User: The target is a DUF3293 domain-containing protein from Nevskiaceae: MWTSLETAFRTARYYIDCGERAVERRIGIVDPKADAALRRAGCRRSWAVITPCNPGCRRLRDAENAQRLRRLYSELARRGYCHRPAFNCAADGSWPEPGVCLFDIEHRTVVQLARRFRQLAYVAGRLGSAPALYWTQAWWIARPSSAHQDAALINT

The starting design is a 67-residue minibinder: MTKEEREKKAFKDFVSNVIKIGRIQLFFAKKQIEKGEEKKIIEIVVKQFLAIFKEEYKEYIKELKKD

Computed backbone of the complex, before any changes:
């Protein structure tokens, strides 16, 4: 059974601008047409959607999130990562967050980048597979002790 | 890089970034309109885009002022 926060992430909507068109991805849902659009946009094996907005799931002012988005784009340019614009929101359309979709970047590097922007989670998938939720840090360590113990046993 | 080359690149980067970000924002707004979503959600997205536009414009102006 998922926590309220985990349920919010798992039911959220994730959009990627593939150039020719935007696609929507949903955790747990295989979508061959979206995968084909991602492949045509330059994704060879895997992709990850991250956002720099609202660190720790705390809502920031739009100007602060815009500065964070610019910092993310600057970092991606410095690293030379292949990416496309992305956008996510809650299931009801609230909490819109601009971000990026990274192509073919290994999980370890995606986690480090998301942590730099203090993000709790990101969504990623391999072409041909259903997208999945990934936690970026030991958020289960900061939760109530019972949840902390269960999460630590699962991930160690 | 010359000053002229730097300024031309700064303008191209500004326009490119605004268009790049704006496309996904417009796609999202269109989807909300098609779903009959409240005007408030669309307004939030528009305000968010304006803040992004202002940030990109500030960076463009900073590049114009470099020697």
């Amino acid at each position: 059974m998922w926590t309220s926060l985990e349920t919010a992430f798992r039911t959220a909507r994730y959009y990627i601008d593939c150039g020719e068109r935007a696609v929507e991805r949903r955790i747990g849902i295989v979508d061959p047409k979206a995968d084909a659009a991602l492949r045509r946009a330059g994704c060879r094996r895997s992709w990850a959607v991250i956002t720099p907005c609202n660190p720790g799931c705390r809502r920031l002012r739009d100007a602060e999130n815009a500065q964070r988005l610019r910092r993310l784009y600057s970092e991606l340019a410095r690293r030379g990562y292949c990416h496309r614009p992305a956008f996510n929101c809650a299931a009801d359309g609230s909490w819109p967050e601009p971000g990026v979709c990274l192509f073919d970047i290994e999980h370890r590097t995606v986690v480090q980048l998301a942590r730099r922007f203090r993000q709790l989670a990101y969504v990623a998938g391999r072409l041909g597979s259903a997208p999945a939720l990934y936690w970026t840090q030991a958020w289960w360590i900061a939760r109530p002790s019972s949840a902390h113990q269960d999460a630590a046993l699962i991930n160690t | 890089m010359t000053k002229e080359e730097r300024e031309k690149k700064a303008f191209k980067d500004f326009v490119s970034n605004v268009i790049k970000i704006g496309r996904i924002q417009l796609f999202f707004a269109k989807k909300q309109i098609e779903k009959g979503e409240e005007k408030k959600i669309i307004e939030i997205v528009v305000k968010q885009f304006l803040a992004i536009f202002k940030e990109e414009y500030k960076e463009y102006i900073k590049e114009l002022k470099k020697d």

Where do they meet?

Reply: Everything said here about structures and binding outcomes comes from computational prediction rather than measurement. The binder's first helix lies across target strands carrying Tyr15, Asp17 and Phe87. Its second helix runs past the target's loop residue Pro96 to a helical stretch bearing Asp62, Ala66, Leu69 and Arg70. Each variant is compared with the reference, meaning the best design so far, initially the starting one.

User: Does asparagine in place of the binder's Asp13 push affinity up or down?

Reply: Neither direction, the predictions suggest. This first-helix position makes no steady target contact with either side chain, which probably explains why removing its charge matters little. The reference stays.

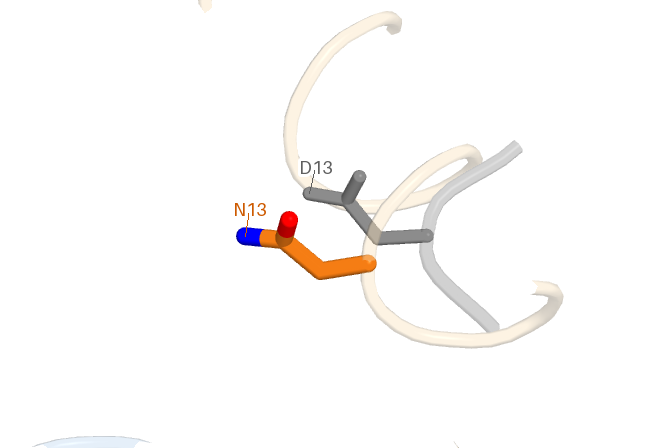
Asparagine in place of binder Asp13, with the old side chain gray and the new orange; target residues, blue in close-ups, are too distant to appear. Dashes in these pictures mark polar contacts in a single prediction; the text follows the consensus of the predictions, so the two can differ.

User: Is the variant with lysine in place of Gln48 worth pursuing?

Reply: No, it is predicted to bind worse. Gln48, on the binder's second helix, hydrogen-bonds to the backbone of target Pro96 and rests against Pro98. Lysine touches Pro96 and forms a salt bridge with target Asp62, but that apparently fails to repay the lost hydrogen bond and packing. Glutamine stays.

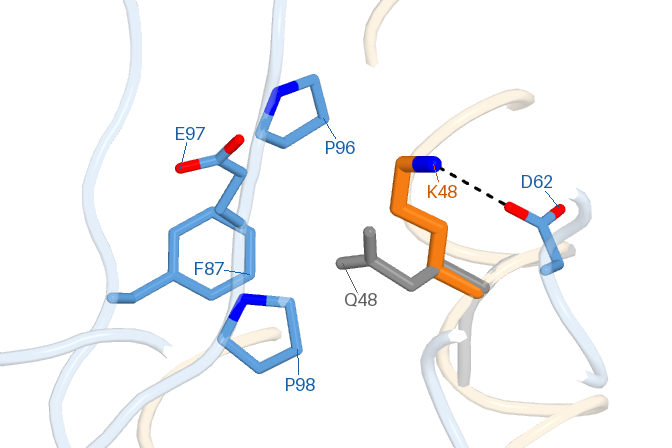
Lysine in place of binder Gln48, with target Asp62, Phe87, Pro96, Glu97 and Pro98.

User: Is binding preserved with valine in place of Glu59?

Reply: Yes, predicted binding is essentially preserved. Glu59, on the binder's second helix, lies against target Arg70 and forms a salt bridge with it. Valine keeps only the packing, so this charge pair seems dispensable. With no gain, the mutation is not carried forward.

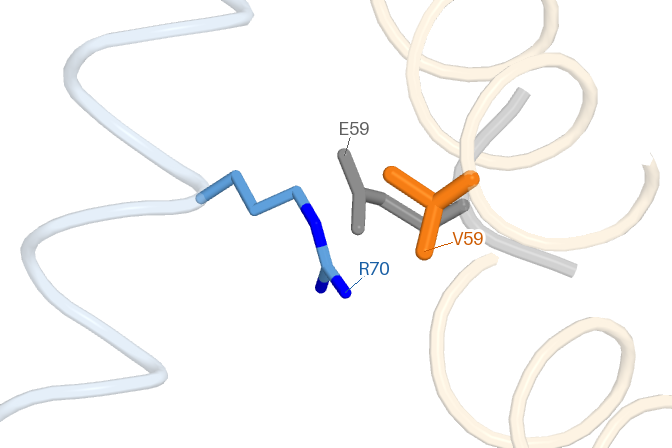
Valine in place of binder Glu59, with target Arg70.

User: Does leucine in place of Phe28 improve binding?

Reply: No, it makes predicted binding worse. From the binder's first helix, the ring reaches target Tyr15, Phe87, Cys89 and Gly93, whereas leucine reaches only the aromatic residues. Binder Val45 also loses target Pro96, although binder Asn17 gains target Tyr73. A broad, flat ring seems to cover this surface better than a smaller branched chain, and phenylalanine stays.

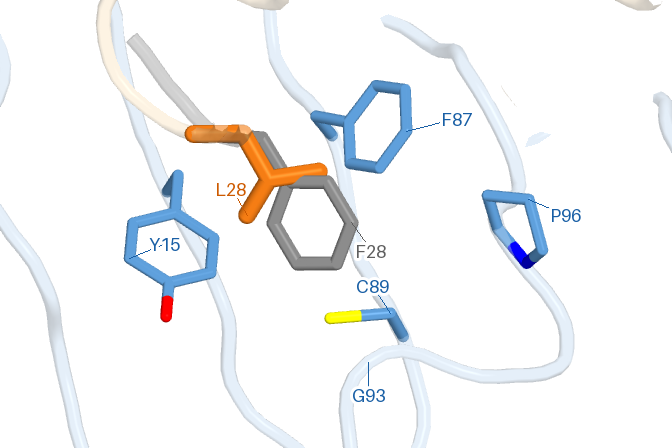
Leucine in place of binder Phe28, with target Tyr15, Phe87, Cys89, Gly93 and Pro96.

User: Could serine in place of Ile24 give the binder a tighter hold?

Reply: No, the modelled hold is looser. This first-helix isoleucine nestles against target Tyr15, Ile16, Asp17, Pro85, Ala86 and Phe87, a patch that small, polar serine only grazes. Lost hydrophobic packing is the likely cost. Elsewhere, binder Lys31 and Glu56 gain packing against target Tyr15 and Arg70 respectively, while binder Val45 loses target Pro96. The reference stands.

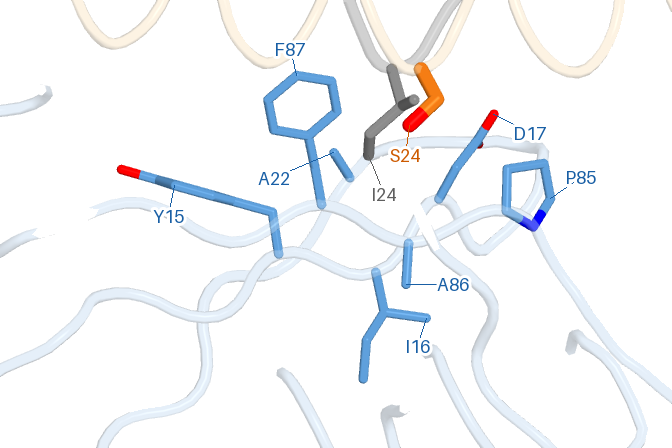
Serine in place of binder Ile24, with target residues including Tyr15, Asp17, Pro85 and Phe87.

User: Does the variant with lysine in place of Glu56 bind less well than the reference?

Reply: Yes, far less well in the predictions, and it is set aside. Glu56, on the binder's second helix, forms a salt bridge with target Arg70. With lysine, the binder cannot be placed reliably, so there are no new contacts to interpret. Repulsion between the two positive side chains is a plausible cause.

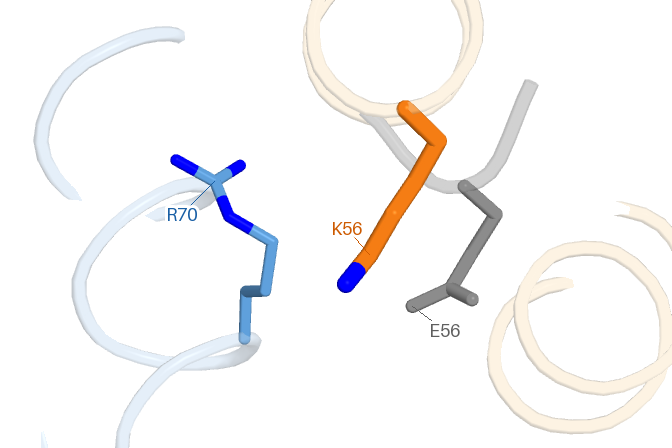
Lysine in place of binder Glu56, with target Arg70.

User: Which way does leucine in place of Val45 move the binder's affinity?

Reply: Up, according to the predictions. On the second helix, valine touches only target Pro96. Leucine, longer by a carbon, keeps that contact and reaches target Phe87, probably filling space between the loop and the strand. Binder Asn17 also picks up target Tyr73. This variant becomes the reference, so Leu45 is carried forward.

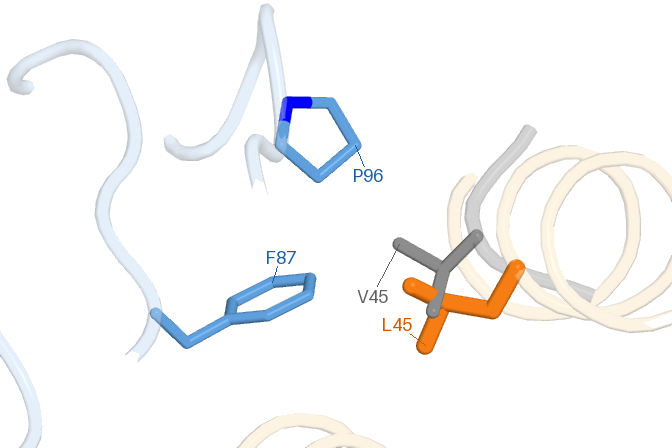
Leucine in place of binder Val45, with target Phe87 and Pro96.

User: Is phenylalanine in place of Ile21 worth pursuing?

Reply: Not for binding, which is predicted to be unchanged. Both side chains reach from the binder's first helix to target Leu69 and Tyr73, so the ring finds no new partner. Binder Asn17, Ile24 and Ile52 lose contact with target Tyr73, Ile16 and Ala66 respectively, at no evident net cost. Isoleucine stays.

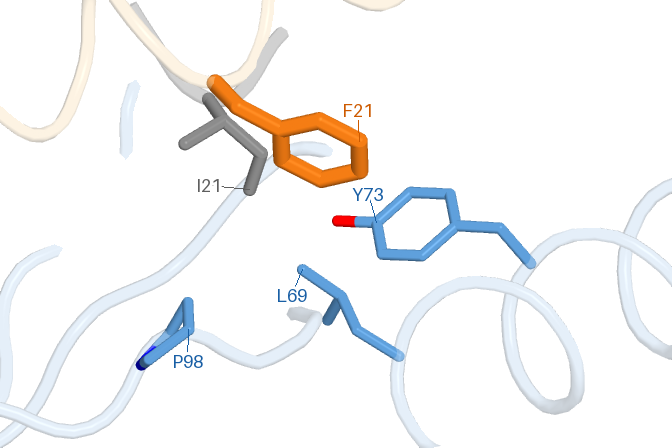
Phenylalanine in place of binder Ile21, with target Leu69, Tyr73 and Pro98.

User: Does binding survive methionine in place of Phe27?

Reply: Yes, computed binding is much the same. In the reference, this first-helix ring rests on target Ala22. Flexible methionine keeps that contact and adds target Asp17 and Arg21, while neighbouring contacts show both gains and losses. Either hydrophobic side chain seems adequate, and the reference keeps phenylalanine.

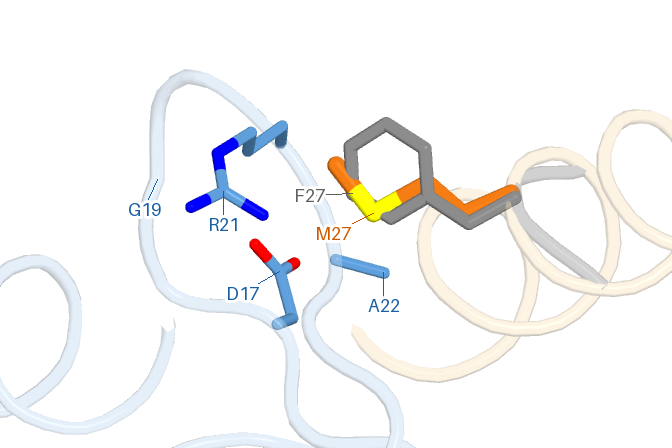
Methionine in place of binder Phe27, with target Asp17, Gly19, Arg21 and Ala22.

User: Does aspartate in place of Glu56 improve binding?

Reply: No, it is predicted to be roughly neutral. The binder's glutamate both lies against target Arg70 and forms a salt bridge with it, while the shorter aspartate scarcely reaches it. Some packing shifts elsewhere too. A negative charge near Arg70 may be enough even without a close salt bridge. Glutamate stays.

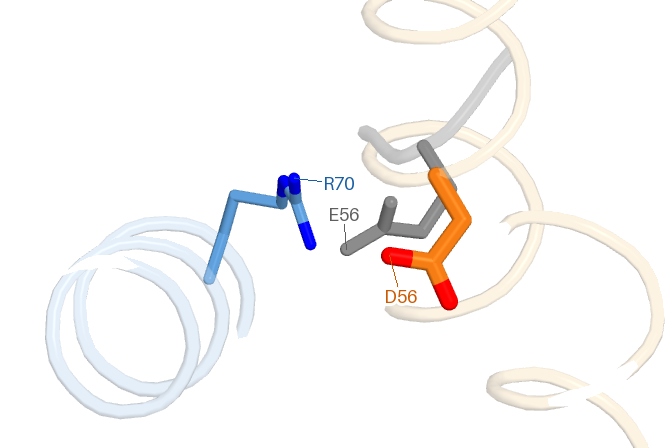
Aspartate in place of binder Glu56, with target Arg70.

User: Could tyrosine in place of Lys47 tighten the binder's hold?

Reply: No, the expected hold stays similar. Lysine and tyrosine alike only brush target Asp62 from the second helix, suggesting a peripheral position. The salt bridge between binder Glu59 and target Arg70 disappears without apparent penalty. The reference is unchanged.

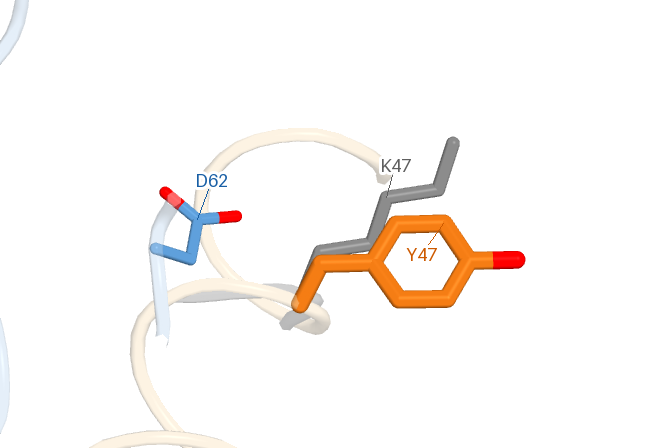
Tyrosine in place of binder Lys47, with target Asp62.

User: Does the variant with tyrosine in place of Ile24 bind less well than the reference?

Reply: Yes, predicted binding falls sharply. Tyrosine keeps target Phe87 and reaches Pro98, but gives up isoleucine's contacts with target Tyr15, Ile16, Asp17, Pro85 and Ala86. The long ring probably cannot fit where isoleucine sits. Taken with serine, this suggests a site that is selective about size as well as hydrophobicity. Isoleucine stays.

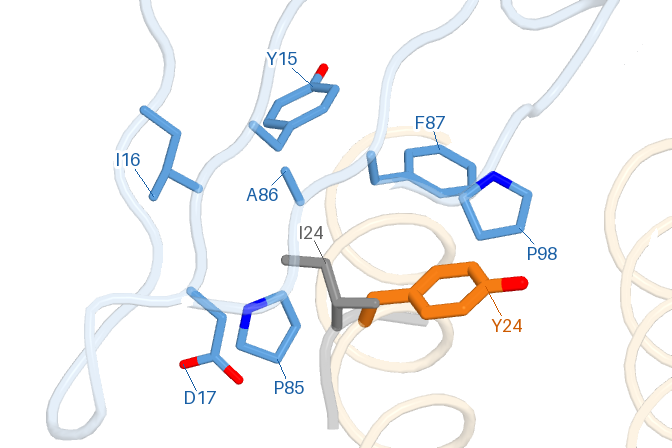
Tyrosine in place of binder Ile24, with target residues including Tyr15, Asp17, Phe87 and Pro98.

User: Does arginine in place of Lys47 raise or lower the binder's affinity?

Reply: Neither, as modelled. Arginine turns lysine's glancing contact with target Asp62 into a salt bridge, while binder Glu59 loses its bridge to target Arg70. Exposed charge pairs often add little because water competes for them, which may apply here. The mutation is not kept.

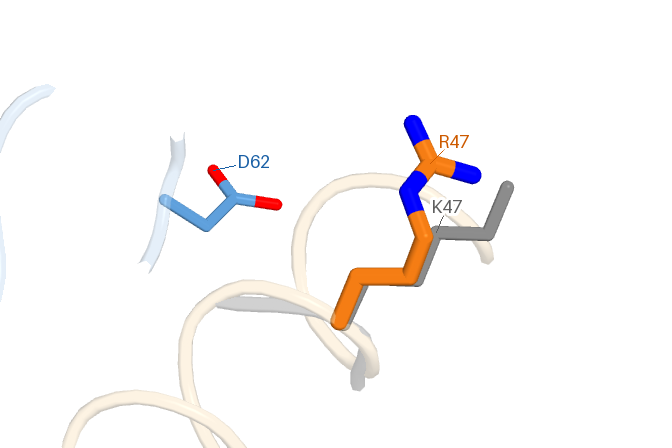
Arginine in place of binder Lys47, with target Asp62.

User: Is the variant with phenylalanine in place of Glu59 worth pursuing?

Reply: Yes, it is predicted to bind better. Phenylalanine gives up the salt bridge but still lies against target Arg70, and binder Gln48 gains contact with target Phe87. Aromatic rings can interact favorably with arginine's flat, positive end, which might explain a gain that valine does not offer in the starting design. This becomes the reference, carrying Leu45 and Phe59.

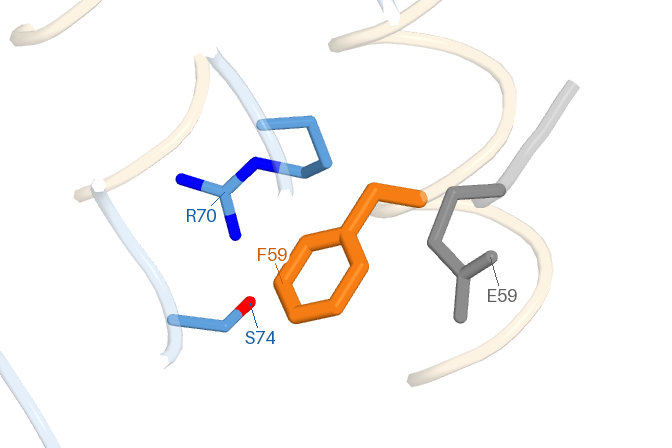
Phenylalanine in place of binder Glu59, with target Arg70 and Ser74.

User: Is binding preserved with leucine in place of Ile24?

Reply: Yes, essentially preserved in the predictions. Leucine retains target Asp17, Ala86 and Phe87 and trades Tyr15 for Pro85. Binder Ile21 gains target Tyr73, while binder Gln48 loses target Phe87. A hydrophobic side chain of the same size apparently fits where serine and tyrosine do not. The reference keeps isoleucine.

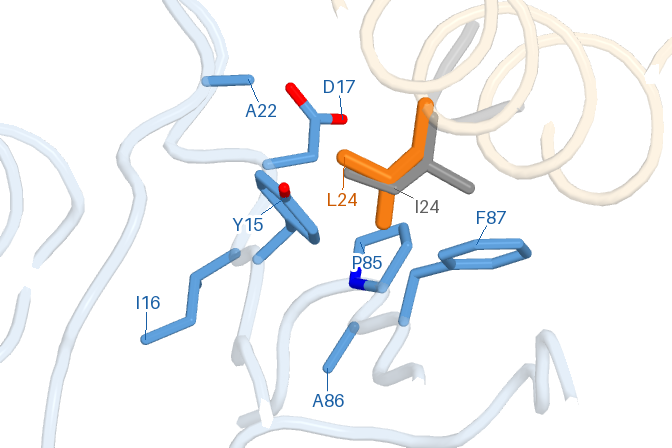
Leucine in place of binder Ile24, with target residues including Tyr15, Asp17, Pro85, Ala86 and Phe87.

User: Does valine in place of Leu45 improve binding?

Reply: No, restoring valine makes computed binding worse. Leucine spans target Phe87 and Pro96, whereas valine now has no steady partner. Binder Asn17 and Gln48 also lose target Tyr73 and Phe87 respectively. Leucine's extra reach seems to matter with Phe59 present too, and it stays.

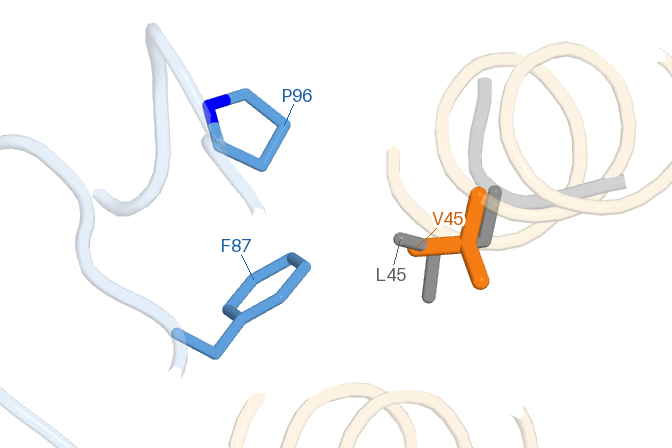
Valine in place of binder Leu45, with target Phe87 and Pro96.

User: Could methionine in place of Arg23 give the binder a tighter hold?

Reply: No, the predicted hold stays similar. This first-helix arginine forms a salt bridge with target Asp17 and a hydrogen bond to the backbone of Gly19, but it also sits near the target's positive Arg84. Methionine makes no lasting contact, so lost attraction and relieved repulsion may roughly cancel. The reference stands.

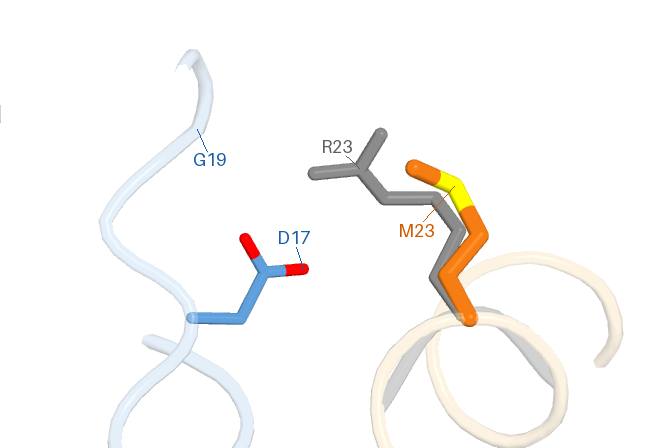
Methionine in place of binder Arg23, with target Asp17 and Gly19.

User: Does the variant with tyrosine in place of Glu55 bind less well than the reference?

Reply: Yes, less well by prediction. Both side chains lie against target Ala66, Gln67 and Arg70 from the binder's second helix, and binder Lys20 even gains target Tyr73, so the contacts do not explain the drop. Losing negative charge near Arg70 is one possibility. Glutamate stays.

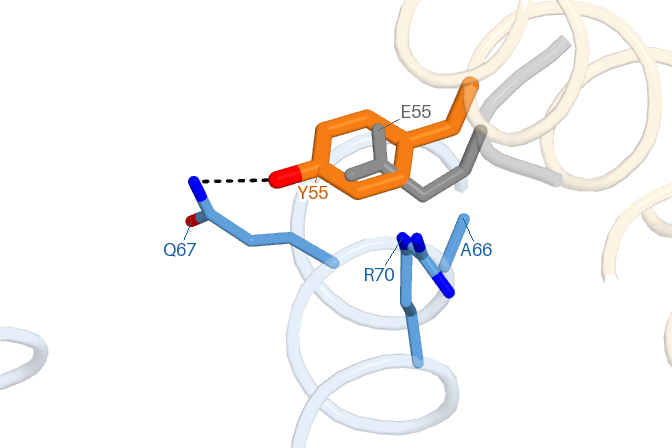
Tyrosine in place of binder Glu55, with target Ala66, Gln67 and Arg70.

User: Does isoleucine in place of Glu56 push affinity up or down?

Reply: Down, in the predictions. Glutamate's packing and salt bridge with target Arg70 vanish, and isoleucine finds no stable partner. Among other shifts, binder Phe14 gains target Leu69, Arg70 and Tyr73, while binder Gln48 and Ile52 lose target Phe87 and Ala66 respectively. Charge seems the best explanation at position 56, since aspartate is tolerated, uncharged isoleucine is worse and lysine is far worse. Glutamate stays.

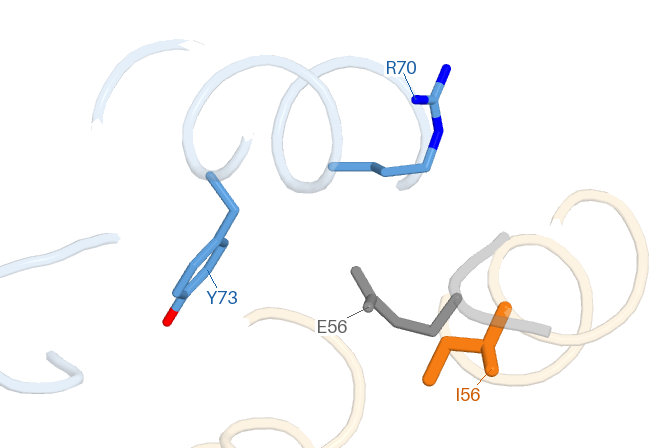
Isoleucine in place of binder Glu56, with target Arg70 and Tyr73.

User: Which design is best overall?

Reply: The one with leucine in place of Val45 and phenylalanine in place of Glu59. It is predicted to bind better than the start, and its interface is modelled with confidence.

Its sequence is: MTKEEREKKAFKDFVSNVIKIGRIQLFFAKKQIEKGEEKKIIEILVKQFLAIFKEEYKFYIKELKKD

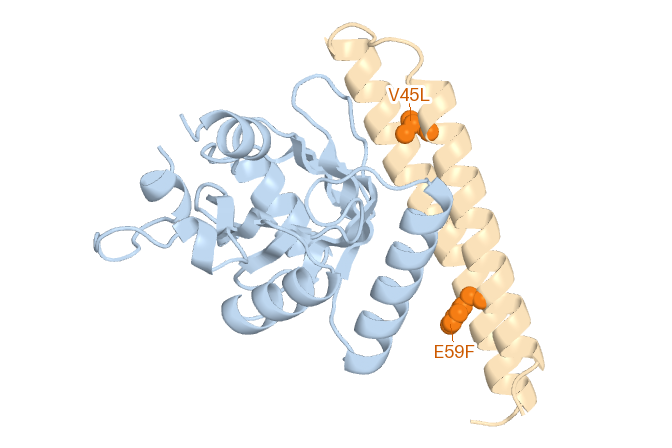
The whole final complex, with the target pale blue, the binder pale orange, and binder Leu45 and Phe59 as orange spheres.

User: What does this target want from a binder?

Reply: The predictions favor closely fitted hydrophobic packing over the target's Tyr15, Phe87 and Pro96. On the binder, that means isoleucine or leucine at 24, phenylalanine at 28, and leucine at 45 to reach both strand and loop. Beside them, glutamine at 48 supplies a hydrogen bond to the target's backbone.

Around target Arg70, they favor an acidic residue at binder position 56, glutamate over tyrosine at 55, and phenylalanine at 59. Binder positions 13, 21, 23, 27 and 47 tolerate the mutations tried, without a predicted gain.

Above all, the predictions argue against a positive charge at binder position 56 and a bulky tyrosine at 24. They also disfavor smaller side chains at 24, 28 and 45, removing the charge at 56, and trading the backbone hydrogen bond at 48 for a salt bridge.